Interviewer: The target is coenzyme Q (ubiquinone) biosynthesis protein Coq4, from Pseudomonadota: MEFLKQTCRATLREGLSELYCHAPEVAEVSDRKGKSFRDHDLTHVIFGCDTSLEGEILLKPWILFGTTITVDEIKAYQADPEVKRLNEEGLEMMGGRLKTYILAFIYYFPMFFWIWLRCVRNMTEKWPHSEVTEAMLDTPLEELRRRYGITLYRHR

The starting nanobody, numbered sequentially along its chain, is: EVQLVESGGGLVQPGGSLRLSCAASGFNLSYDTMYWVRQAPGKGLEWVSEINSDGSTTKYADSVEGRFTISRDNAKNTLYLQMNSLRPEDTAVYYCAKISYYFFLGFGIIVSRGQGTLVTVSS

Structure prediction before any mutation:
Amino acid sequence: MEFLKQTCRATLREGLSELYCHAPEVAEVSDRKGKSFRDHDLTHVIFGCDTSLEGEILLKPWILFGTTITVDEIKAYQADPEVKRLNEEGLEMMGGRLKTYILAFIYYFPMFFWIWLRCVRNMTEKWPHSEVTEAMLDTPLEELRRRYGITLYRHR
Amino acid sequence: EVQLVESGGGLVQPGGSLRLSCAASGFNLSYDTMYWVRQAPGKGLEWVSEINSDGSTTKYADSVEGRFTISRDNAKNTLYLQMNSLRPEDTAVYYCAKISYYFFLGFGIIVSRGQGTLVTVSS
Repeated sequence: MEFLKQTCRATLREGLSELYCHAPEVAEVSDRKGKSFRDHDLTHVIFGCDTSLEGEILLKPWILFGTTITVDEIKAYQADPEVKRLNEEGLEMMGGRLKTYILAFIYYFPMFFWIWLRCVRNMTEKWPHSEVTEAMLDTPLEELRRRYGITLYRHR
Repeated sequence: EVQLVESGGGLVQPGGSLRLSCAASGFNLSYDTMYWVRQAPGKGLEWVSEINSDGSTTKYADSVEGRFTISRDNAKNTLYLQMNSLRPEDTAVYYCAKISYYFFLGFGIIVSRGQGTLVTVSS
């Protein structure tokens, strides 16, 4: 996926389209739920994290330390019936995969520190989680990342 | 349009074997970890097996390890499950699946699966 590259010249909108081509099941959910789900999908694109277990784990520190997301927005996400359904399915599957989840969190946990450090040292302002404009959507990813001081964490 | 189509299910006696197939269209299996999951009557989804994108790593639920073998043929865009030494407890609808992880503070997943293929193990 091209949006995983620091110097991707595709726009944020084009990167989102690329994400949806590779994960059409994510696109289907976001089409039904609208803006709040799209806002989350955009963080995958701008922070260069796919929808794999690794991508999801590494995205968490970016959202926590690199965006303007509030506690109230987090609570609203958790209260959404679709989010609850997705979490219930995940917990059900986790019972058969618990060792895999634990090992992944242990392996990737130190990388929280390095991503936090990039947020603190390099970001000039936080990503506006719920306030992405149409002008931003039409801006190349390389320029947005330069503007906000986003340096992707590469583990691949 | 993304589709996963499972086949190869049927009725088999205990100790028998079946080979399940999953044909994918509308996306390329070779980029993704693929899964087999099953659902017994009146029960939730149970993870059975997974195989990474190039087939180098496979994992199995404890209940099927040593009896089931997951494989993939990326040239044919197809996933397989060889099931040996079948038991009545293996009776379920079997699905091939792609799983996308989703959401910030939870364990949310989005499961893309087909209609499934019924496996019945009965004497």

Designer: All structures and binding effects here are computed predictions, presumably reasonable guesses, and none is a measurement.

Interviewer: The first step is F103G+F107L, in the binder's CDR3. What happens?

Designer: Predicted affinity rises sharply, and this becomes the baseline. G103 keeps the backbone hydrogen bond to target E56 but loses the one to K60. L107 still rests against target Y101, giving up L91, M94 and a backbone bond to N87. Meanwhile, binder Y102 gains a hydrogen bond to target S30. Smaller side chains may let the loop settle better, though neither change can be credited alone.

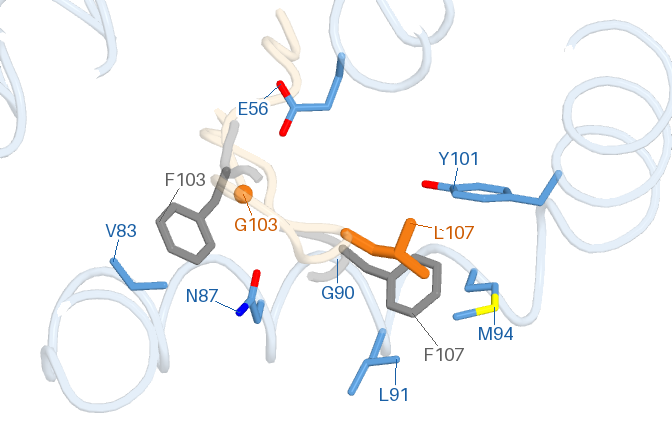
F103G+F107L near target E56, N87, M94 and Y101, with old side chains gray, new ones orange and target residues blue. Throughout, dashed lines are the polar contacts of just the one model drawn; the text counts only contacts that most of the models share.

Interviewer: What about K59D, in CDR2?

Designer: The predicted effect is neutral, so the baseline stays. The lysine has no stable contact with the target, and the aspartate only grazes target T100. Reversing a charge this peripheral seems to matter little.

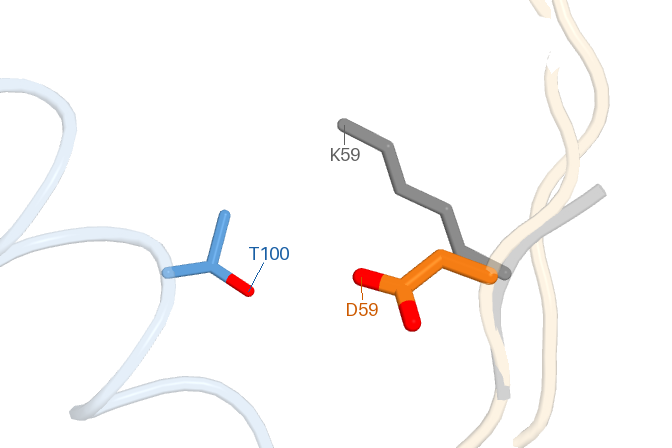
K59D beside target T100.

Interviewer: Back in CDR3, how does F104S+G108H fare?

Designer: It brings a large predicted loss. In the baseline, F104 lies against target F37, H40, Y77 and V83, while the G108 backbone bonds to target N87. The variant cannot be placed reliably on the target. Removing an aromatic ring could hurt, as could adding bulk at a glycine, but this step cannot separate them.

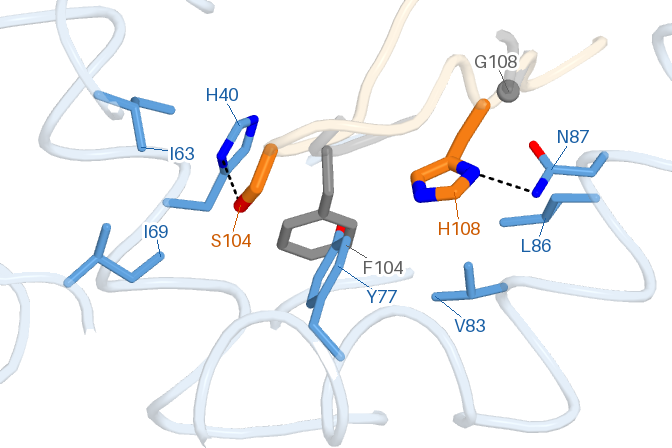
F104S+G108H with target H40, Y77, V83 and N87.

Interviewer: And V111L, further along that loop?

Designer: Predicted affinity is essentially unchanged, and valine stays. Either residue merely brushes target E89, so the extra carbon apparently finds nothing useful to fill.

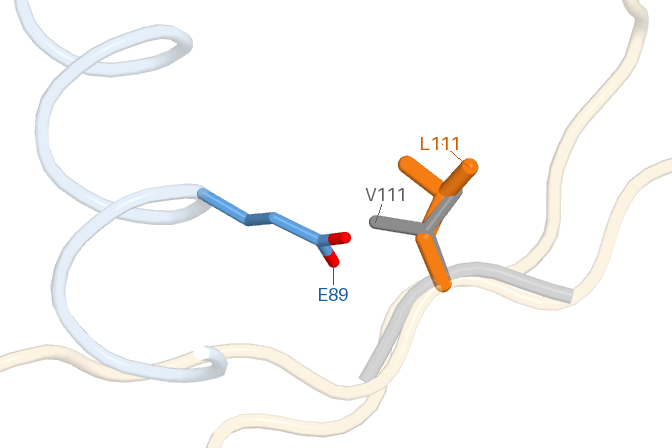
V111L next to target E89.

Interviewer: What does Y102L do in CDR3?

Designer: Predicted affinity falls steeply. The tyrosine sits against target V26, F37, H40 and D41, and hydrogen bonds to S30 and D41. Leucine retains only the contacts with V26 and H40, and nearby binder F104 slips away from target F37 and V83. This site probably wants a longer side chain with a polar tip.

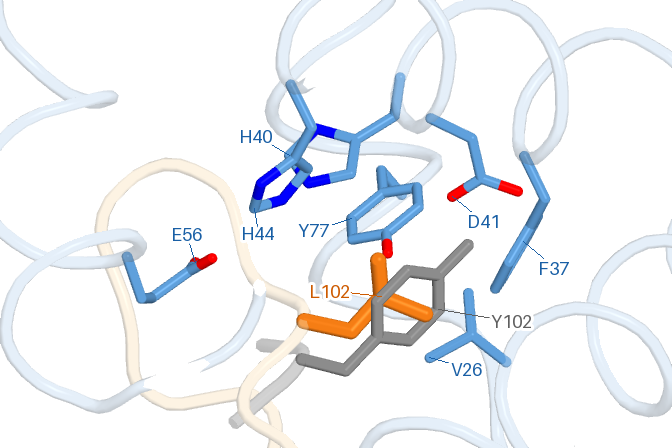
Y102L among target V26, F37, H40 and D41.

Interviewer: What happens with G108H by itself?

Designer: The predicted effect is strongly negative. Where glycine offers a backbone bond to target N87, histidine leaves no trustworthy model of the complex. This change is therefore damaging even without F104S. The loop may need the small size of glycine, or the backbone angles it allows.

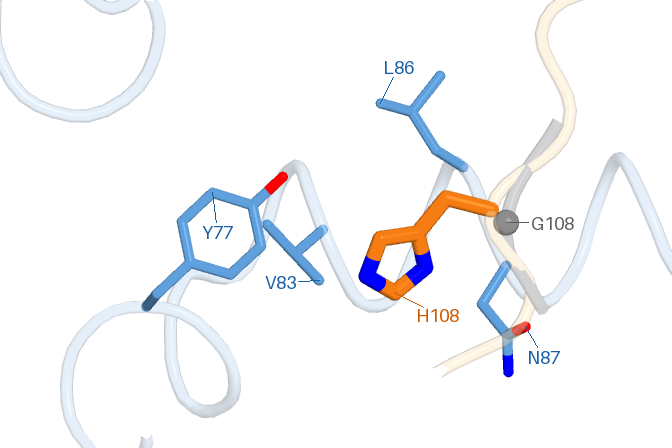
G108H with target Y77, V83, L86 and N87.

Interviewer: How about the CDR3 pair Y101Q+Y102R?

Designer: That gives a large predicted loss. Binder Y101 normally bonds backbone to backbone with target T51, lies against target S52, L53, E56 and Y101, and hydrogen bonds to target R97. Its neighbour Y102 supplies the bonds to target S30 and D41. With both rings replaced, no dependable arrangement emerges, and I cannot assign the loss to either change.

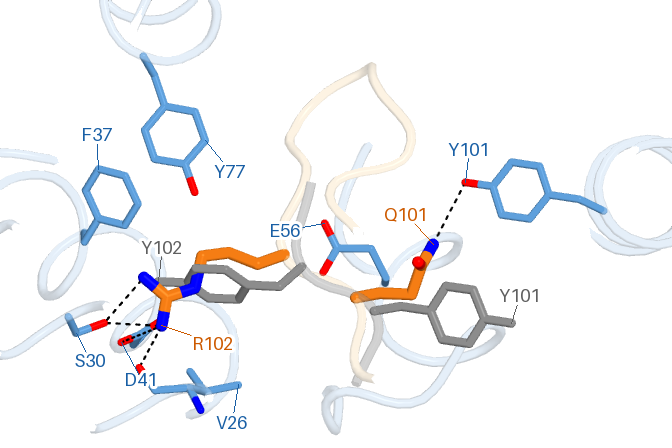
Y101Q+Y102R with target S30, F37, D41, E56 and Y101.

Interviewer: And Y102H?

Designer: Predicted affinity falls, so tyrosine stays. Histidine keeps contact with target V26, F37 and H40, still bonds to D41, and adds bonds to Y77. However, the bond to target S30 disappears, and binder F104 again leaves target F37 and V83. A polar ring seems to suit the site better than leucine, but may be too short to replace tyrosine.

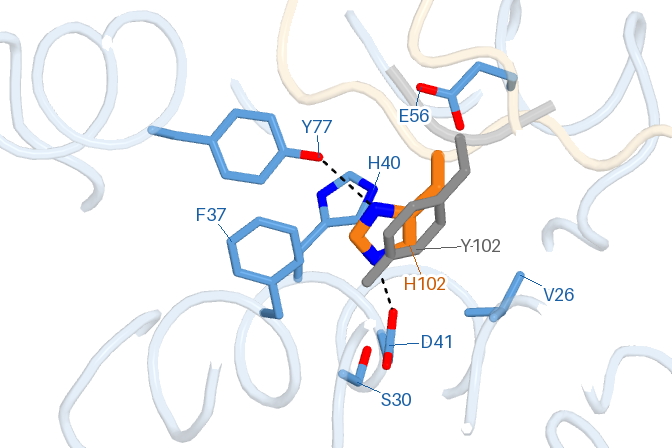
Y102H among target S30, F37, H40, D41 and Y77.

Interviewer: Moving to CDR1, what comes of L29F?

Designer: It is a predicted gain, and F29 joins the baseline. Neither leucine nor phenylalanine makes a lasting contact with the target, so the contacts do not explain it. The larger ring might support CDR1 from within the nanobody, but that is conjecture.

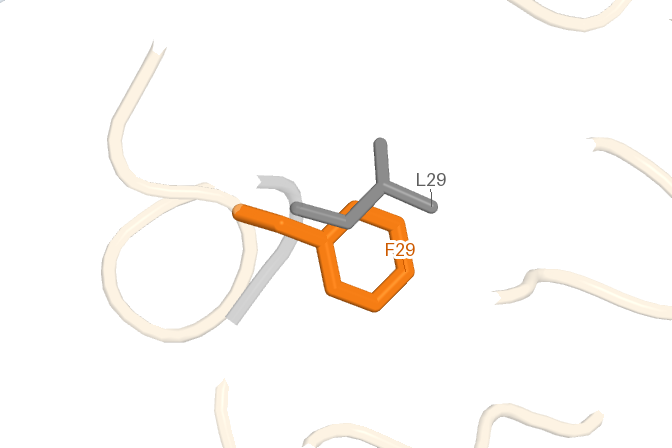
L29F, with no target residue close enough to be drawn.

Interviewer: What is the result of F104L in CDR3?

Designer: The predicted effect is negative, and phenylalanine is kept. Leucine stays beside target Y77 but trades F37, H40 and V83 for I63, I69 and I74. Being hydrophobic is apparently not enough here. A broad, flat ring probably fits better among the target's own aromatic side chains.

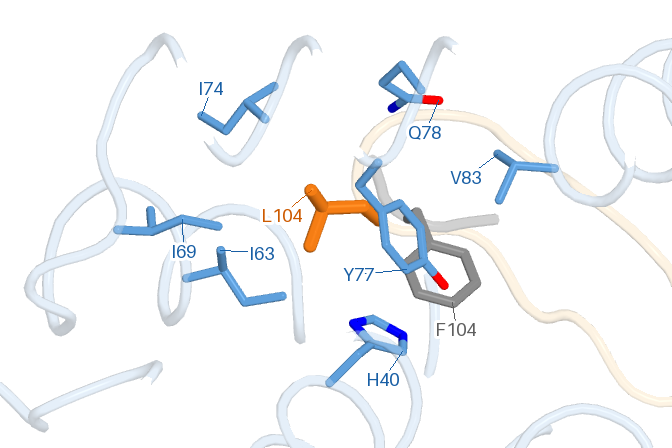
F104L with target H40, I63, I69, I74, Y77 and V83.

Interviewer: Staying in CDR3, what about Y101T+I109D?

Designer: Predicted affinity falls a long way, and the binder's placement becomes uncertain. Threonine lacks the ring that covers target S52, L53, E56 and Y101. Binder I109 ordinarily shares a backbone bond with target L86 and leans on E89, G90 and M93. Aspartate there would bring a negative charge near that glutamate and remove a hydrophobic partner for the methionine. Either change, or both, could be responsible.

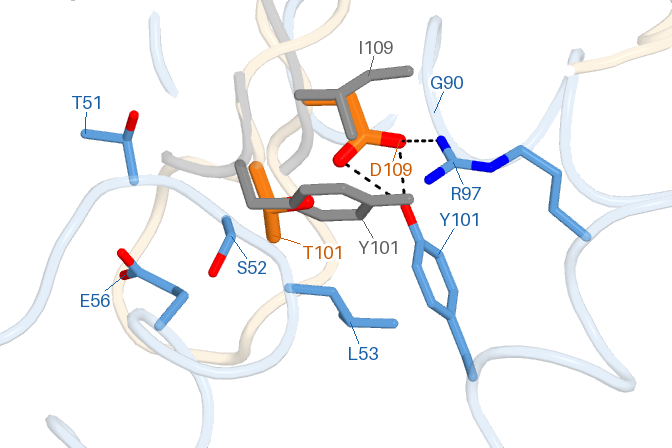
Y101T+I109D with target S52, L53, E56, G90 and Y101.

Interviewer: How does Y31P in CDR1 compare with the baseline?

Designer: There is no real predicted gain or loss, and it is not carried forward. Tyrosine touches target M1, whereas proline has no consistent partner. That contact at the very end of the target chain looks dispensable.

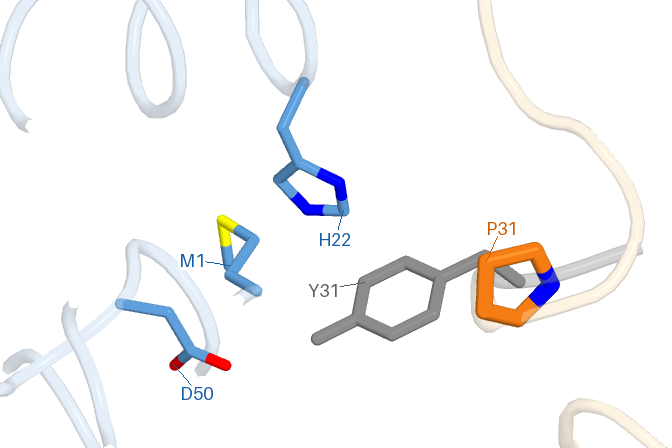
Y31P near target M1, H22 and D50.

Interviewer: And N28P, in the same loop?

Designer: Predicted affinity rises, making this the new baseline. Asparagine has no persistent contact, but proline nestles against target C21 and H22, both in a helix. Its ring offers a small nonpolar surface and restricts the backbone, so it may help through packing, through steadying CDR1, or both.

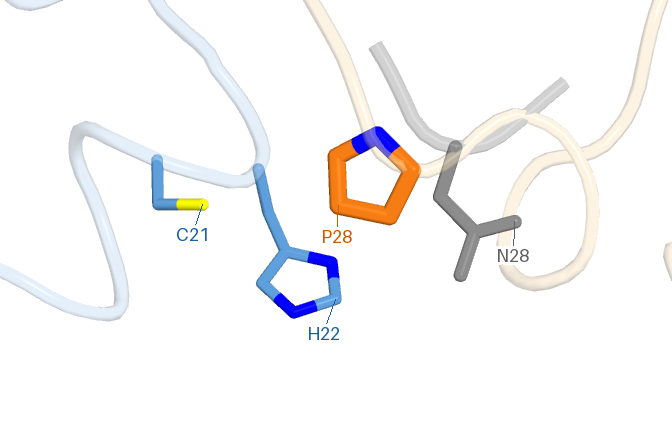
N28P beside target C21 and H22.

Interviewer: What does G108S do in CDR3?

Designer: It causes a large predicted loss. Serine preserves the backbone bond to target N87, and even adds a side-chain bond to it and contact with L86. Yet binder Y102 loses its bond to target S30 and its packing against D41 and L86. Taken with G108H, this suggests that even a small side chain here disturbs the seating of the loop.

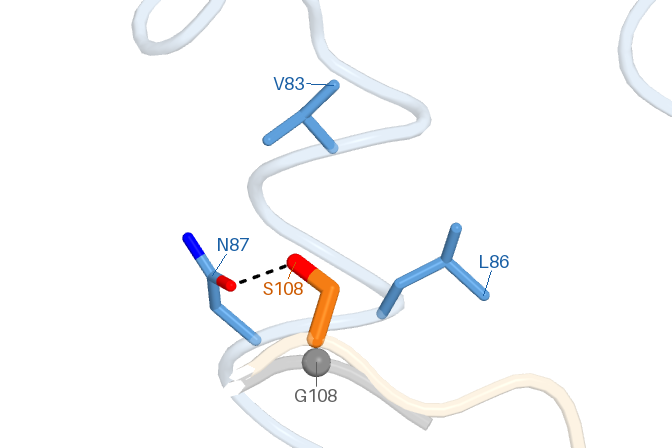
G108S with target V83, L86 and N87.

Interviewer: K59D comes up again, now with P28 and F29 in the binder. What is the outcome?

Designer: Predicted affinity again holds level, and lysine remains. As before, this CDR2 position goes from no regular contact to a glancing one with target T100.

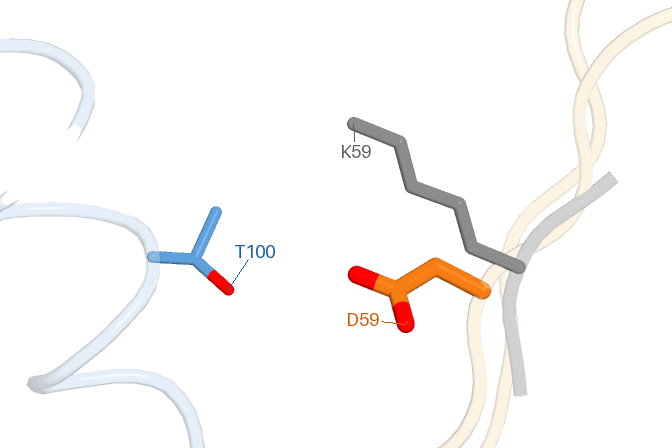
K59D near target T100.

Interviewer: What about Y102R alone?

Designer: The predicted effect is about neutral, so the baseline keeps tyrosine. Arginine lies along target V26, V29, F37 and H40, hydrogen bonds to S30 and Y77, and forms a salt bridge with D41. Like tyrosine, and unlike leucine or histidine, it reaches both target S30 and D41, which may be why it is tolerated. The loss with Y101Q+Y102R now points toward Y101Q or the combination, although the baseline differs between those steps.

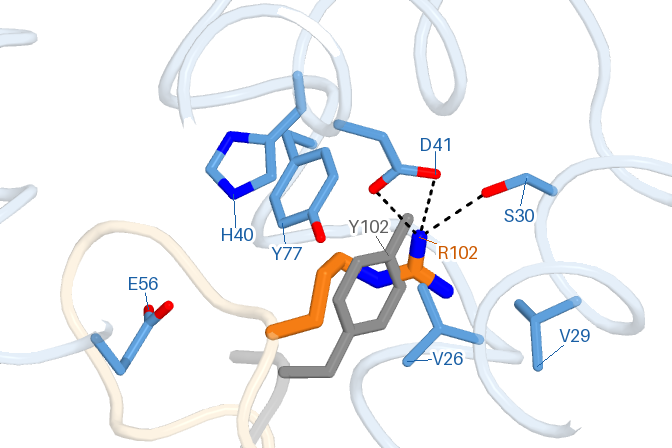
Y102R among target V26, V29, S30, H40, D41 and Y77.

Interviewer: How does K98L+G103S, both in CDR3, turn out?

Designer: Predicted affinity falls sharply. K98 forms a salt bridge with target E25 and a hydrogen bond to the backbone of H22. Leucine can make neither and touches target P24 instead. S103 keeps glycine's backbone bond to target E56. The missing charge is a plausible cause, but serine could also strain the loop, and neither change is seen alone.

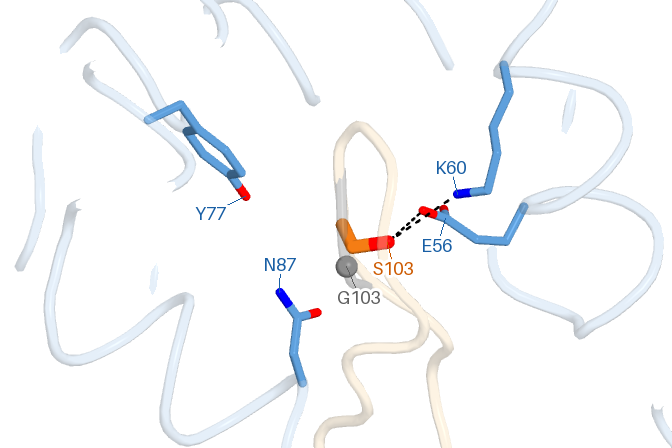
G103S with target E56, K60, Y77 and N87.

Interviewer: And Y101K+I110H, in the same loop?

Designer: The predicted effect is heavily negative, so the baseline stands. Binder Y101 ordinarily spreads over target S52, L53, E56 and Y101, while I110 tucks against target E25, V26 and L86. The variant has no reliable placement from which to read new contacts. A flexible, charged lysine and a polar histidine may both be poor substitutes on these surfaces, but their shares of the loss are unknown.

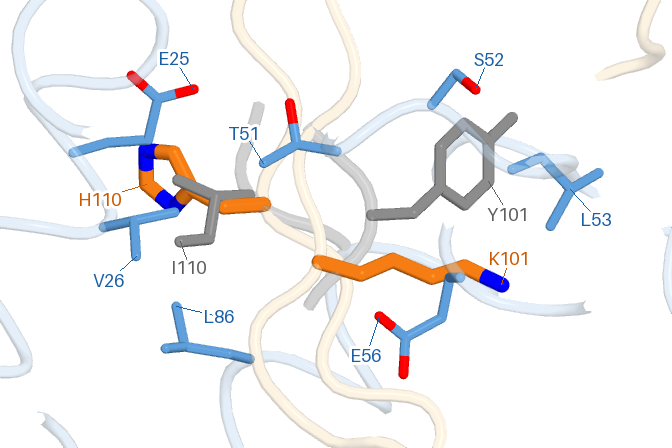
Y101K+I110H with target E25, V26, S52, L53, E56 and L86.

Interviewer: Which design comes out best overall?

Designer: The one carrying N28P+L29F+F103G+F107L, a large predicted gain over the start, with a confidently modelled interface. Its sequence is: EVQLVESGGGLVQPGGSLRLSCAASGFPFSYDTMYWVRQAPGKGLEWVSEINSDGSTTKYADSVEGRFTISRDNAKNTLYLQMNSLRPEDTAVYYCAKISYYGFLGLGIIVSRGQGTLVTVSS

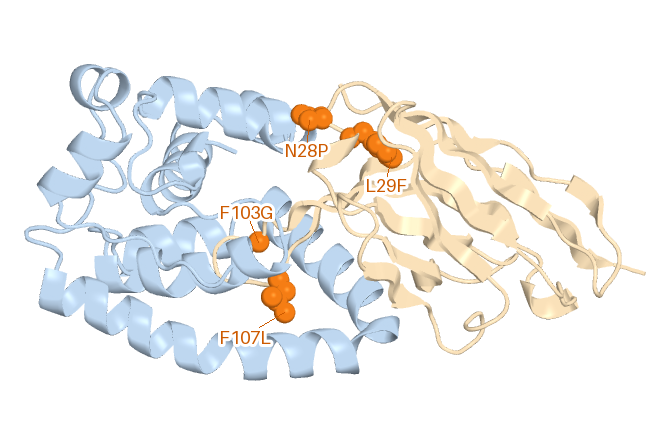
The whole final complex, with the target pale blue, the binder pale orange and the side chains that differ from the start as orange spheres.

Interviewer: So what does this target want from a binder?

Designer: The predictions favor an interface carried by CDR3. Binder position 102 calls for a long side chain with a polar end, tyrosine or arginine, that reaches target S30 and D41. At 104, phenylalanine is preferred to leucine against target F37, H40, Y77 and V83. Position 108 does best as glycine, and G103 with L107 beats a pair of phenylalanines.

They also favor keeping binder K98 opposite target E25, the ring of binder Y101 against target L53, and the hydrophobic binder residues I109 and I110, though that evidence comes only from paired changes. In CDR1, proline at 28 and phenylalanine at 29 each bring a predicted gain, while the changes at binder 31, 59 and 111 make little difference. The things to avoid, by these predictions, are a side chain at 108, a shorter one at 102, and trading the loop's aromatic and hydrophobic anchors for small polar or acidic residues.